The starting design is a 68-residue minibinder of two helices, set against a DUF2867 domain-containing protein from Pseudomonadota. Its second helix supplies most of the interface, with the first touching the target here and there. All structures and effects on binding here are computed, not measured in an experiment.

Target sequence: MPINNKYLSHYHFIETHSIKIAASQADVMHAVLNYQGDDDAFFKFAIGLRELPIRLLDKITGQQRISKQAFGLDNFTKLEHIEQQELMMGLAGKFWKLNYGQEPILDAASFLAFSESGSAKLTLHFWAEKISDTHTLLTTETRVFCVDHKALSSFRPYWYLIRPVSGLIRKRILMKIQKNCQVQHT

Starting design: SKLKKLGKSLSKTRKEHEKKDKKMVKEFKAKGPNPSEDEIEKFEMAVMALRFTMSFPHLITLNNILKQ

Structure prediction before any mutation:
């Protein structure tokens, strides 16, 4: 059984996507671990749409809200990696804010203990399941738990606004991992 | 050709974006010089919603181009 409930057994929002890949479980998880999303034009465009208005707003309000760090999988904390099987990553903070509001999480214990008022926790989980000698099912699942009602009220409208784009991003990640496995074997 | 059509569509909506951005900024400034955290959060959500809803067809078009 994948480790889905170990880190967030309770959640307010969940999104799951799967893809079949003609490669071994080991090769699939290797591709997951090495995935680089920062050169995807779709992802860059979507992030750019989110960030352009805040640059204008910062100039008007005198605030510095935009993170200088590129957003990507490197922003996540690796919570657990079961070799050739699963990768669990986590974030905590106020992700709905334009500056992402990310809180520093050092490790799995810090993630589990995190309970700051007005914040949420998010897991990004990948796991590979052998379907046959030649095919693997790769699944990605995102869970979000809002620590309190204030966080839930803030995050709920954000979730529904971004869900169509989030779904496309996740499907594209899976498709790129699938393609990476094909290139490595040809 | 497909990417050029996307670029033309983006140029057409740019003026609409600027007009709506200016209106939203004017309304936000009218709330005073020290807006509350809730007012800032609502403004940020409204700006983000405007950008995604106005550009969502462009996102779909780009995704379809890149799937080829």
């Amino acid at each position: 059984m994948p480790i889905n409930n170990k880190y967030l057994s309770h959640y307010h929002f969940i999104e799951t996507h799967s893809i079949k890949i003609a490669a071994s479980q080991a090769d699939v998880m290797h591709a997951v671990l090495n995935y680089q999303g920062d050169d995807d034009a779709f992802f860059k465009f979507a992030i750019g749409l989110r960030e352009l208005p805040i640059r204008l707003l910062d100039k008007i309000t005198g605030q510095q809200r935009i993170s200088k760090q590129a957003f990507g999988l490197d922003n996540f904390t690796k919570l657990e990696h079961i070799e050739q099987q699963e990768l669990m990553m986590g974030l905590a903070g106020k992700f709905w804010k334009l500056n992402y509001g990310q809180e520093p999480i050092l490790d799995a214990a810090s993630f589990l203990a995190f309970s700051e008022s007005g914040s949420a926790k998010l897991t990004l989980h990948f796991w590979a399941e052998k379907i046959s000698d030649t095919h693997t099912l790769l699944t990605t699942e995102t869970r979000v738990f809002c620590v309190d009602h204030k966080a839930l009220s803030s995050f709920r409208p954000y979730w529904y606004l971004i869900r169509p784009v989030s779904g496309l991003i996740r499907k594209r990640i899976l498709m790129k991992i699938q393609k990476n496995c094909q290139v490595q074997h040809t | 050709s497909k990417l050029k059509k996307l670029g033309k569509s983006l140029s057409k909506t740019r003026k609409e974006h600027e007009k709506k951005d200016k209106k939203m900024v004017k309304e936000f400034k009218a709330k005073g010089p020290n807006p509350s955290e809730d007012e800032i959060e609502k403004f940020e959500m409204a700006v983000m919603a405007l950008r995604f809803t106005m550009s969502f067809p462009h996102l779909i078009t780009l995704n379809n181009i890149l799937k080829q």

The binder's M48, F52 and L59 lie against a largely nonpolar surface that includes the target's F42, F45, L49 and L161. Binder D38 and E44 form salt bridges with target K150 and R65. Each step makes changes to the binder and is compared with the parent, meaning the best design so far.

Is V25E+F43I predicted to make this a weaker binder? Yes, far weaker, and the start remains the parent. Binder V25 rests on target I60, and binder F43 on target L57. The variant cannot be placed reliably, so its contacts are unknown. A charge beside a nonpolar residue and the loss of a ring could each be responsible.

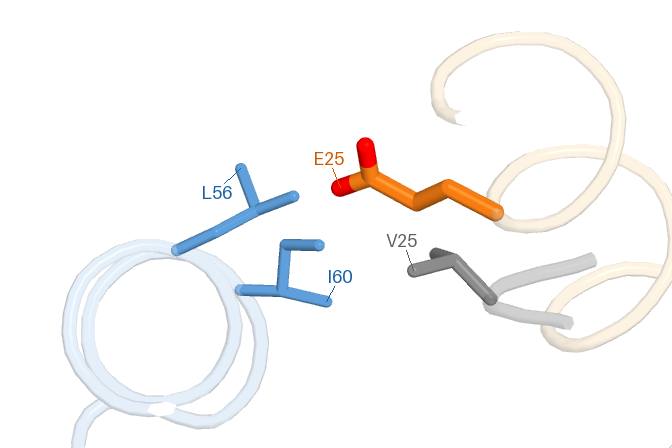
V25E overlaid on the parent's pose near target L56 and I60, with the old side chain gray, the new one orange and target residues blue. Dashes in these pictures mark polar contacts in a single prediction; a bond that most other predictions lack is treated as absent in the text.

Does R14E+H17I strengthen the binder's modelled hold on the target? Yes, and this variant becomes the parent. Neither first-helix position touches the target consistently, before or after. Elsewhere, binder E41 settles against target W96, and binder L59 reaches target V165. The benefit may be indirect, and it cannot be assigned to either change alone.

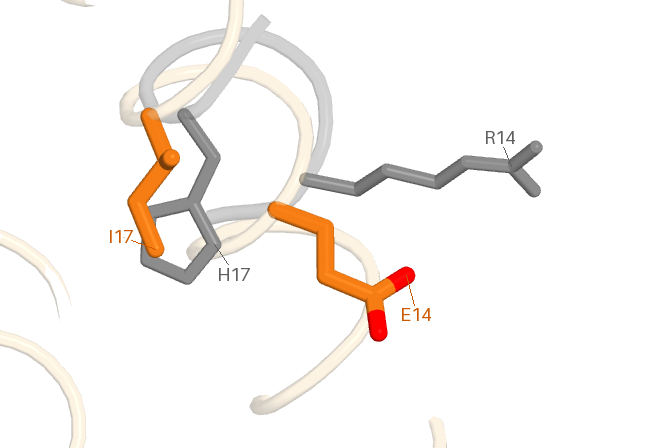
R14E+H17I, with no target residue near enough to be drawn.

With K29E, is predicted binding increased, decreased or unchanged? Essentially unchanged, so the parent stays. The lysine leans on target I60, whereas glutamate only grazes it, and binder K67 loses touch with target M175. The contact made by position 29 seems to count for little.

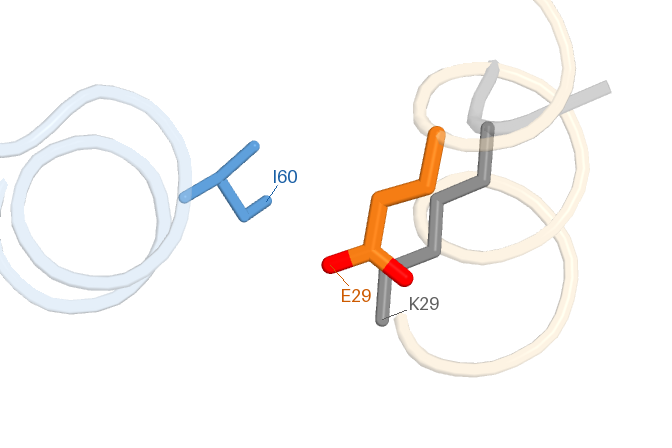
K29E beside target I60.

What happens to binding if we go with N63L? It is predicted to weaken, and the change is dropped. The asparagine touches target F42 and hydrogen-bonds to target R172. Leucine lies against both and adds target M175, but cannot form that bond, and binder L66 loses target A41. In this parent, the extra nonpolar contact apparently does not repay those losses.

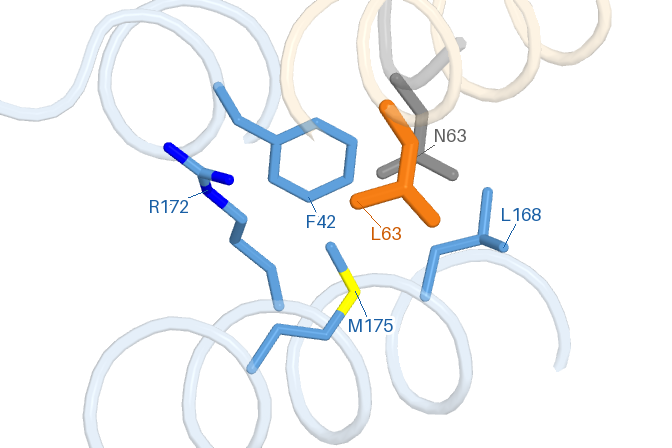
N63L among target F42, L168, R172 and M175.

Would F56I leave us with a weaker binder? Yes, by prediction, so F56 stays. The binder's ring covers target P164 and V165, while isoleucine only brushes V165. Both side chains are hydrophobic, which suggests that reach and shape are what matter here.

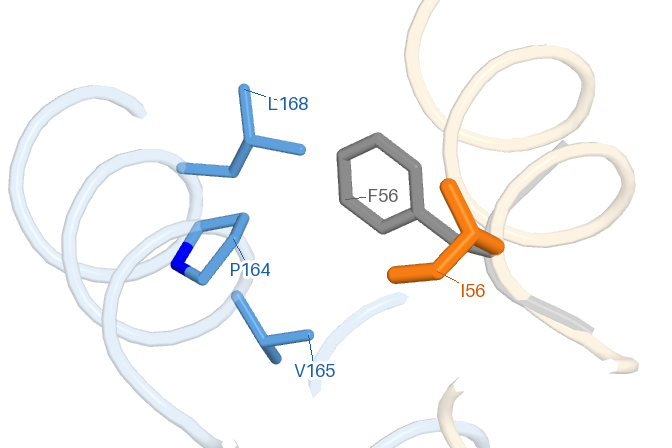
F56I near target P164, V165 and L168.

Does E44L+H58M tighten the binder's grip? No, computed binding gets weaker, and neither change is kept. Leucine at 44 spreads over more of the target, adding P53, I54 and N99, but gives up the salt bridge to target R65. Methionine at 58 loses the histidine's contact with target F45, and binder E41 no longer hydrogen-bonds to target W96. Any of these losses might outweigh the broader packing.

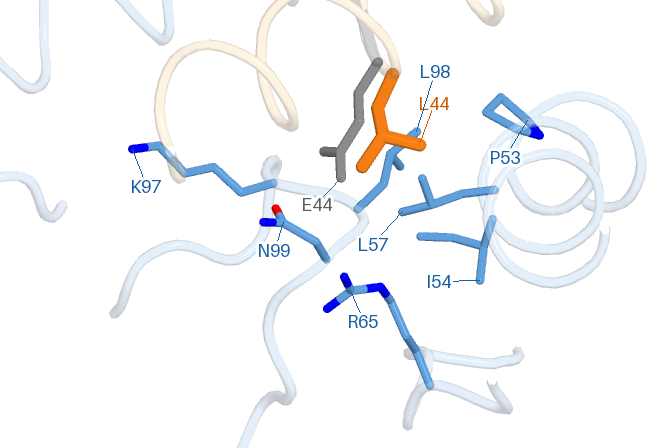
E44L with target P53, I54, L57, R65, L98 and N99.

Does L59F raise predicted binding, lower it or leave it alone? It lowers it, and the parent stands. Leucine and phenylalanine meet the same target residues: F42, F45, A46, L49 and V165. The contacts therefore do not explain the result, though a larger, rigid ring may fit this hydrophobic site less comfortably.

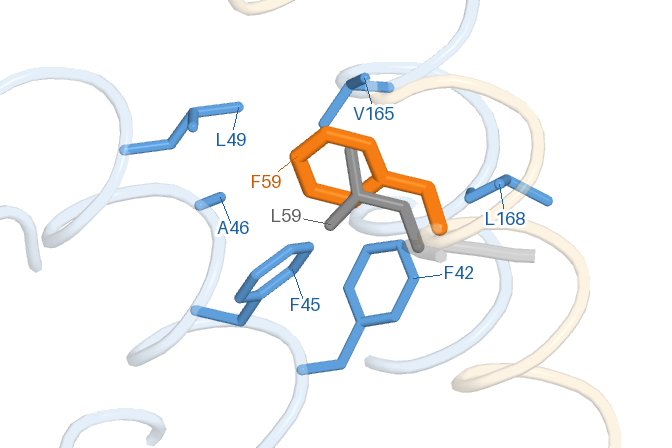
L59F among target F42, F45, A46, L49, V165 and L168.

What becomes of binding with F43P+F52I? It is predicted to be far weaker, and the pair is discarded. In the parent, binder F43 lies on target L57 and I60, and binder F52 sits among target L49, R50, L161 and V165. No dependable placement emerges for the variant. Proline tends to disrupt a helix and isoleucine fills less space than phenylalanine, so either change could do the damage.

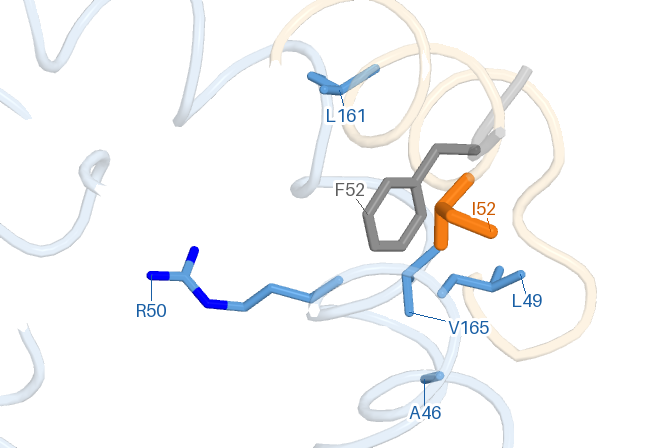
F52I overlaid on the parent's pose, with target A46, L49, R50, L161 and V165.

Might L66F+K67I make the binder weaker? Yes, it is modelled as weaker, and the parent is retained. Binder L66 touches target A41, F42 and R172, but phenylalanine keeps only A41. Position 67 meets target M175 with either side chain. Binder N63 gains a backbone hydrogen bond with target R172, while binder L59 loses target V165. The reduced packing is a plausible cost.

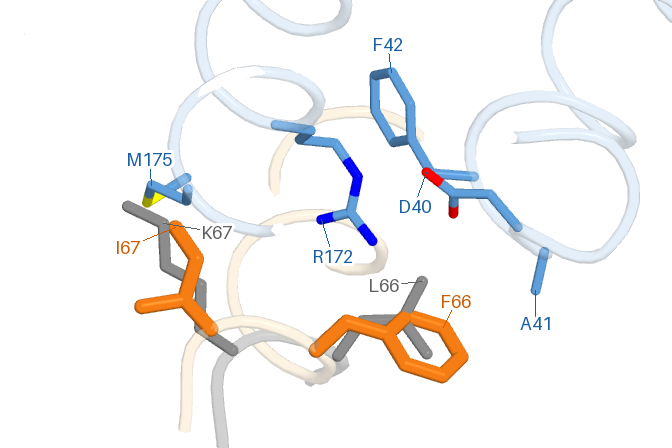
L66F+K67I near target A41, F42, R172 and M175.

Does K67I alone strengthen the hold? No, predicted binding stays roughly where it was, and the change is not adopted. Isoleucine contacts target M175, as lysine does. This points to L66F as the likelier cause of the previous step's decline.

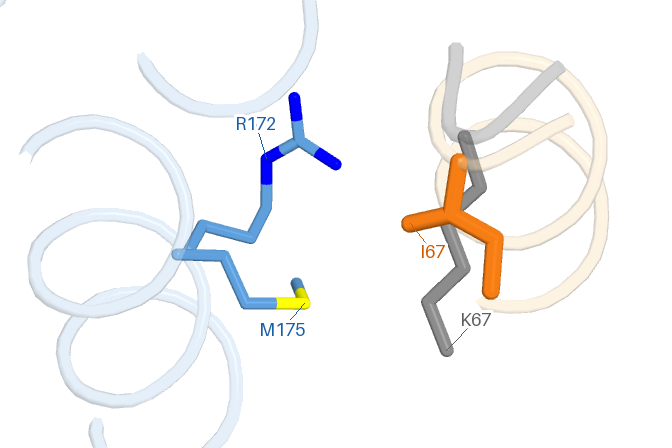
K67I beside target R172 and M175.

Should R51V+K67N be classed as increasing, decreasing or not affecting computed binding? Increasing, and both changes pass into the new parent. Valine at 51 keeps the arginine's contact with target P53 and adds target L52, nonpolar neighbours that suit it. Asparagine at 67 trades target M175 for a hydrogen bond to target R172.

The first helix's contacts also shift. Binder E18 forms a salt bridge with target K59 and binder K22 meets target I60, while binder D21, F28 and K29 lose contacts. How the credit divides between the two changes is unknown.

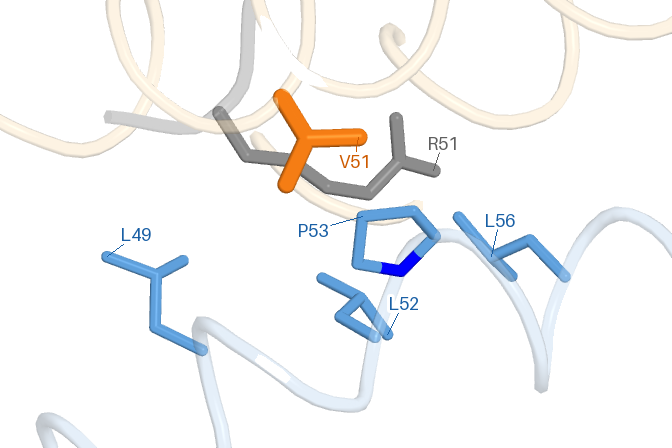
R51V with target L49, L52, P53 and L56.

What happens if we go with N63F? Predicted binding hardly moves, so N63 stays. The ring keeps target F42 and R172 as neighbours and adds target L168, K171 and M175. However, the hydrogen bond from position 63 goes, as does the salt bridge from binder E44 to target R65. Gains and losses may cancel. The ring's wider reach could explain why it fares better than leucine, although the parent now differs too.

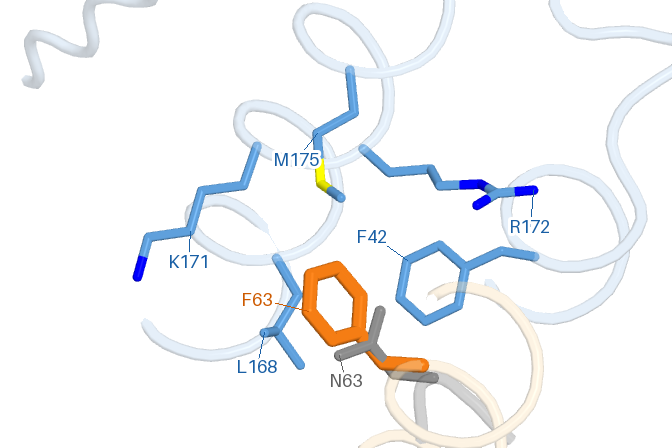
N63F among target F42, L168, K171, R172 and M175.

Is L10F expected to give a weaker binder? Not weaker but stronger in the prediction, and the variant becomes the parent. Leucine reaches target F45, while phenylalanine spans target F45 and L49. Binder H58 also gains contact with target F45. The gain belongs to this single change, probably because the larger ring lets the first helix cover more of the hydrophobic patch.

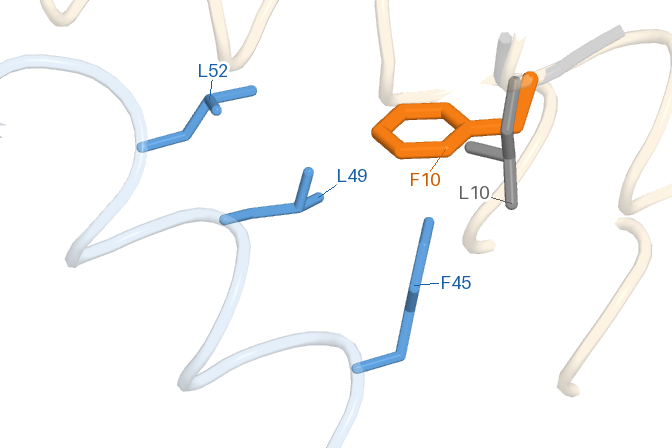
L10F beside target F45, L49 and L52.

Does L59F strengthen binding in this newer parent? No, modelled binding gets weaker, and leucine is kept. The ring again has the same target neighbours as leucine. Binder F52 loses target V165 and binder V51 picks up target L49, which may mean that the extra bulk disturbs nearby packing.

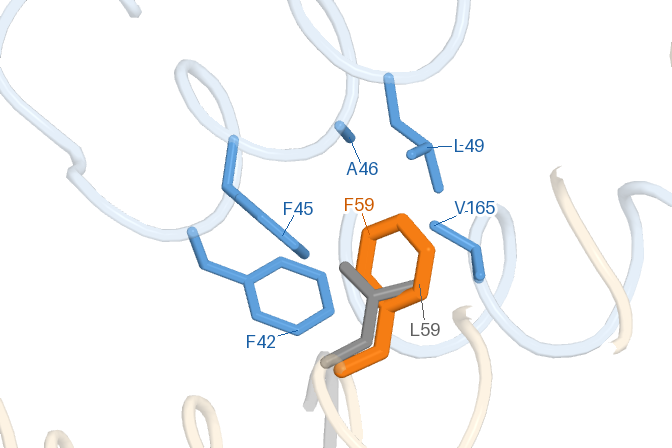
L59F with target F42, F45, A46, L49 and V165.

With E18G+F56V, does predicted binding go up, go down or hold level? It goes down, and the parent carries on. Binder E18 lies along target L56 and pairs with the charge of target K59, whereas glycine merely skims target I60. Valine at 56 does not hold the ring's contacts with target P164 and V165, and binder I17 parts from target L56. Both changes remove contact, and glycine may also loosen the helix.

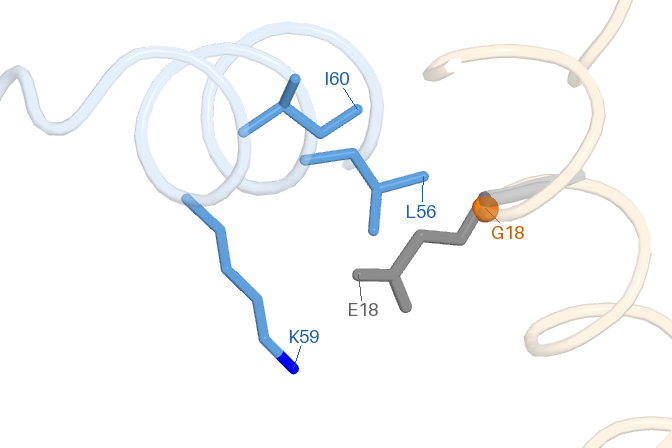
E18G near target L56, K59 and I60.

What does L62F do to binding? Very little, as computed, and it is not carried forward. Phenylalanine keeps the leucine's contacts with target F42 and F45 and adds target A41. Other contacts come and go, with the hydrogen bond from binder E41 to target W96 among the losses. There seems to be room for a ring here, but no net reward.

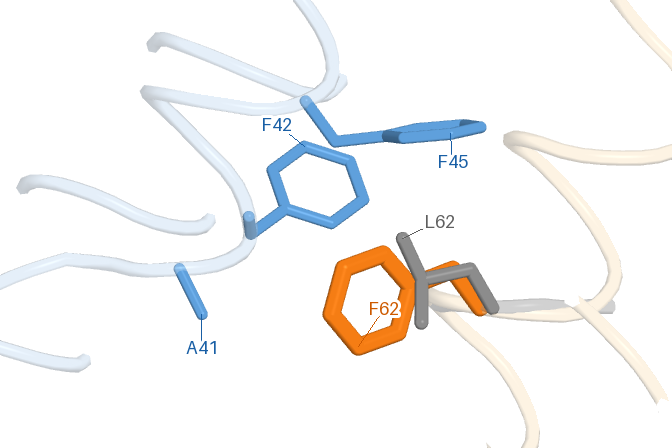
L62F beside target A41, F42 and F45.

Would E18L+K22H make for a weaker binder? Yes, a far weaker one by prediction, so the parent stays. Binder E18 forms the salt bridge with target K59, which leucine cannot do, and binder K22 rests against target I60. The variant's position on the target is too uncertain to read contacts from, so the missing charge pair is only one possible cause.

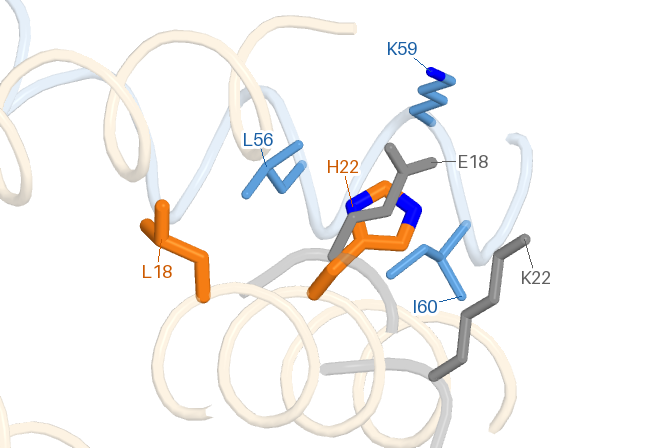
E18L+K22H overlaid on the parent's pose, near target L56, K59 and I60.

Does M45V+L59F improve the binder's hold? No, predicted binding is much weaker, and the pair is set aside. Binder M45 extends to target P157 and Y158, but the shorter valine makes only faint contact with target W96. Position 59 keeps its neighbours, while binder E44 loses target R65 and binder M48 loses target L161. The fall is larger than with L59F alone in the same parent, suggesting that M45V adds a cost.

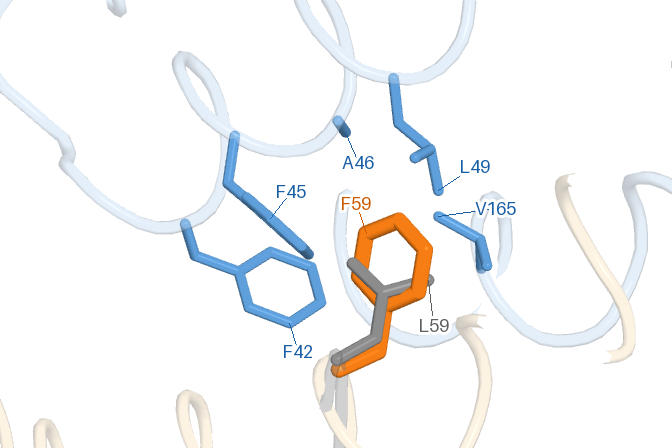
L59F among target F42, F45, A46, L49 and V165.

The best design of the series carries L10F+R14E+H17I+R51V+K67N. It is predicted to bind far better than the start, and its interface is modelled with confidence. In this complex, binder E14 and I17 do reach the target, at its L52 and L56 respectively.

Final design: SKLKKLGKSFSKTEKEIEKKDKKMVKEFKAKGPNPSEDEIEKFEMAVMALVFTMSFPHLITLNNILNQ

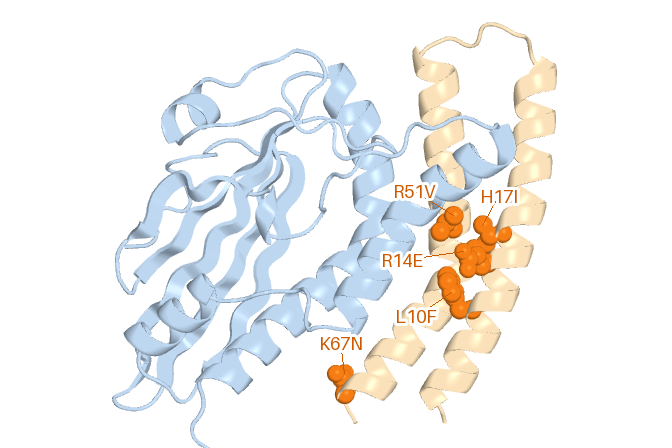
The whole final complex, with the target pale blue, the binder pale orange and the side chains that differ from the start as orange spheres.

For this target, the predictions favor a closely fitted hydrophobic face on the binder's second helix. That means leucine at 59 against target F42, F45, A46 and L49, and phenylalanine at 56 over target P164 and V165. The first helix helps with a ring at 10, covering target F45 and L49. Binder F43, M45, V51, F52 and L66 extend this face, although the evidence for them comes from paired changes, as it does for E14 and I17. Binder M48 has broad contacts but is never varied.

Around that face, the favored design keeps polar partners: acidic side chains at binder 18, 38 and 44 for target K59, K150 and R65, glutamate at 41 for target W96 and S154, and asparagines at 63 and 67 for target R172.

The predictions disfavor phenylalanine at binder 59 and probably 66, smaller branched side chains at 56 and probably 45, and leucine at 63 in the parent where it is tried. Pairs that remove the acid at 18 or 44, or the ring at 43, also fare poorly. Rings at 62 and 63 touch more of the target with no predicted gain, so added bulk appears to pay only where it fits and leaves the existing polar contacts intact.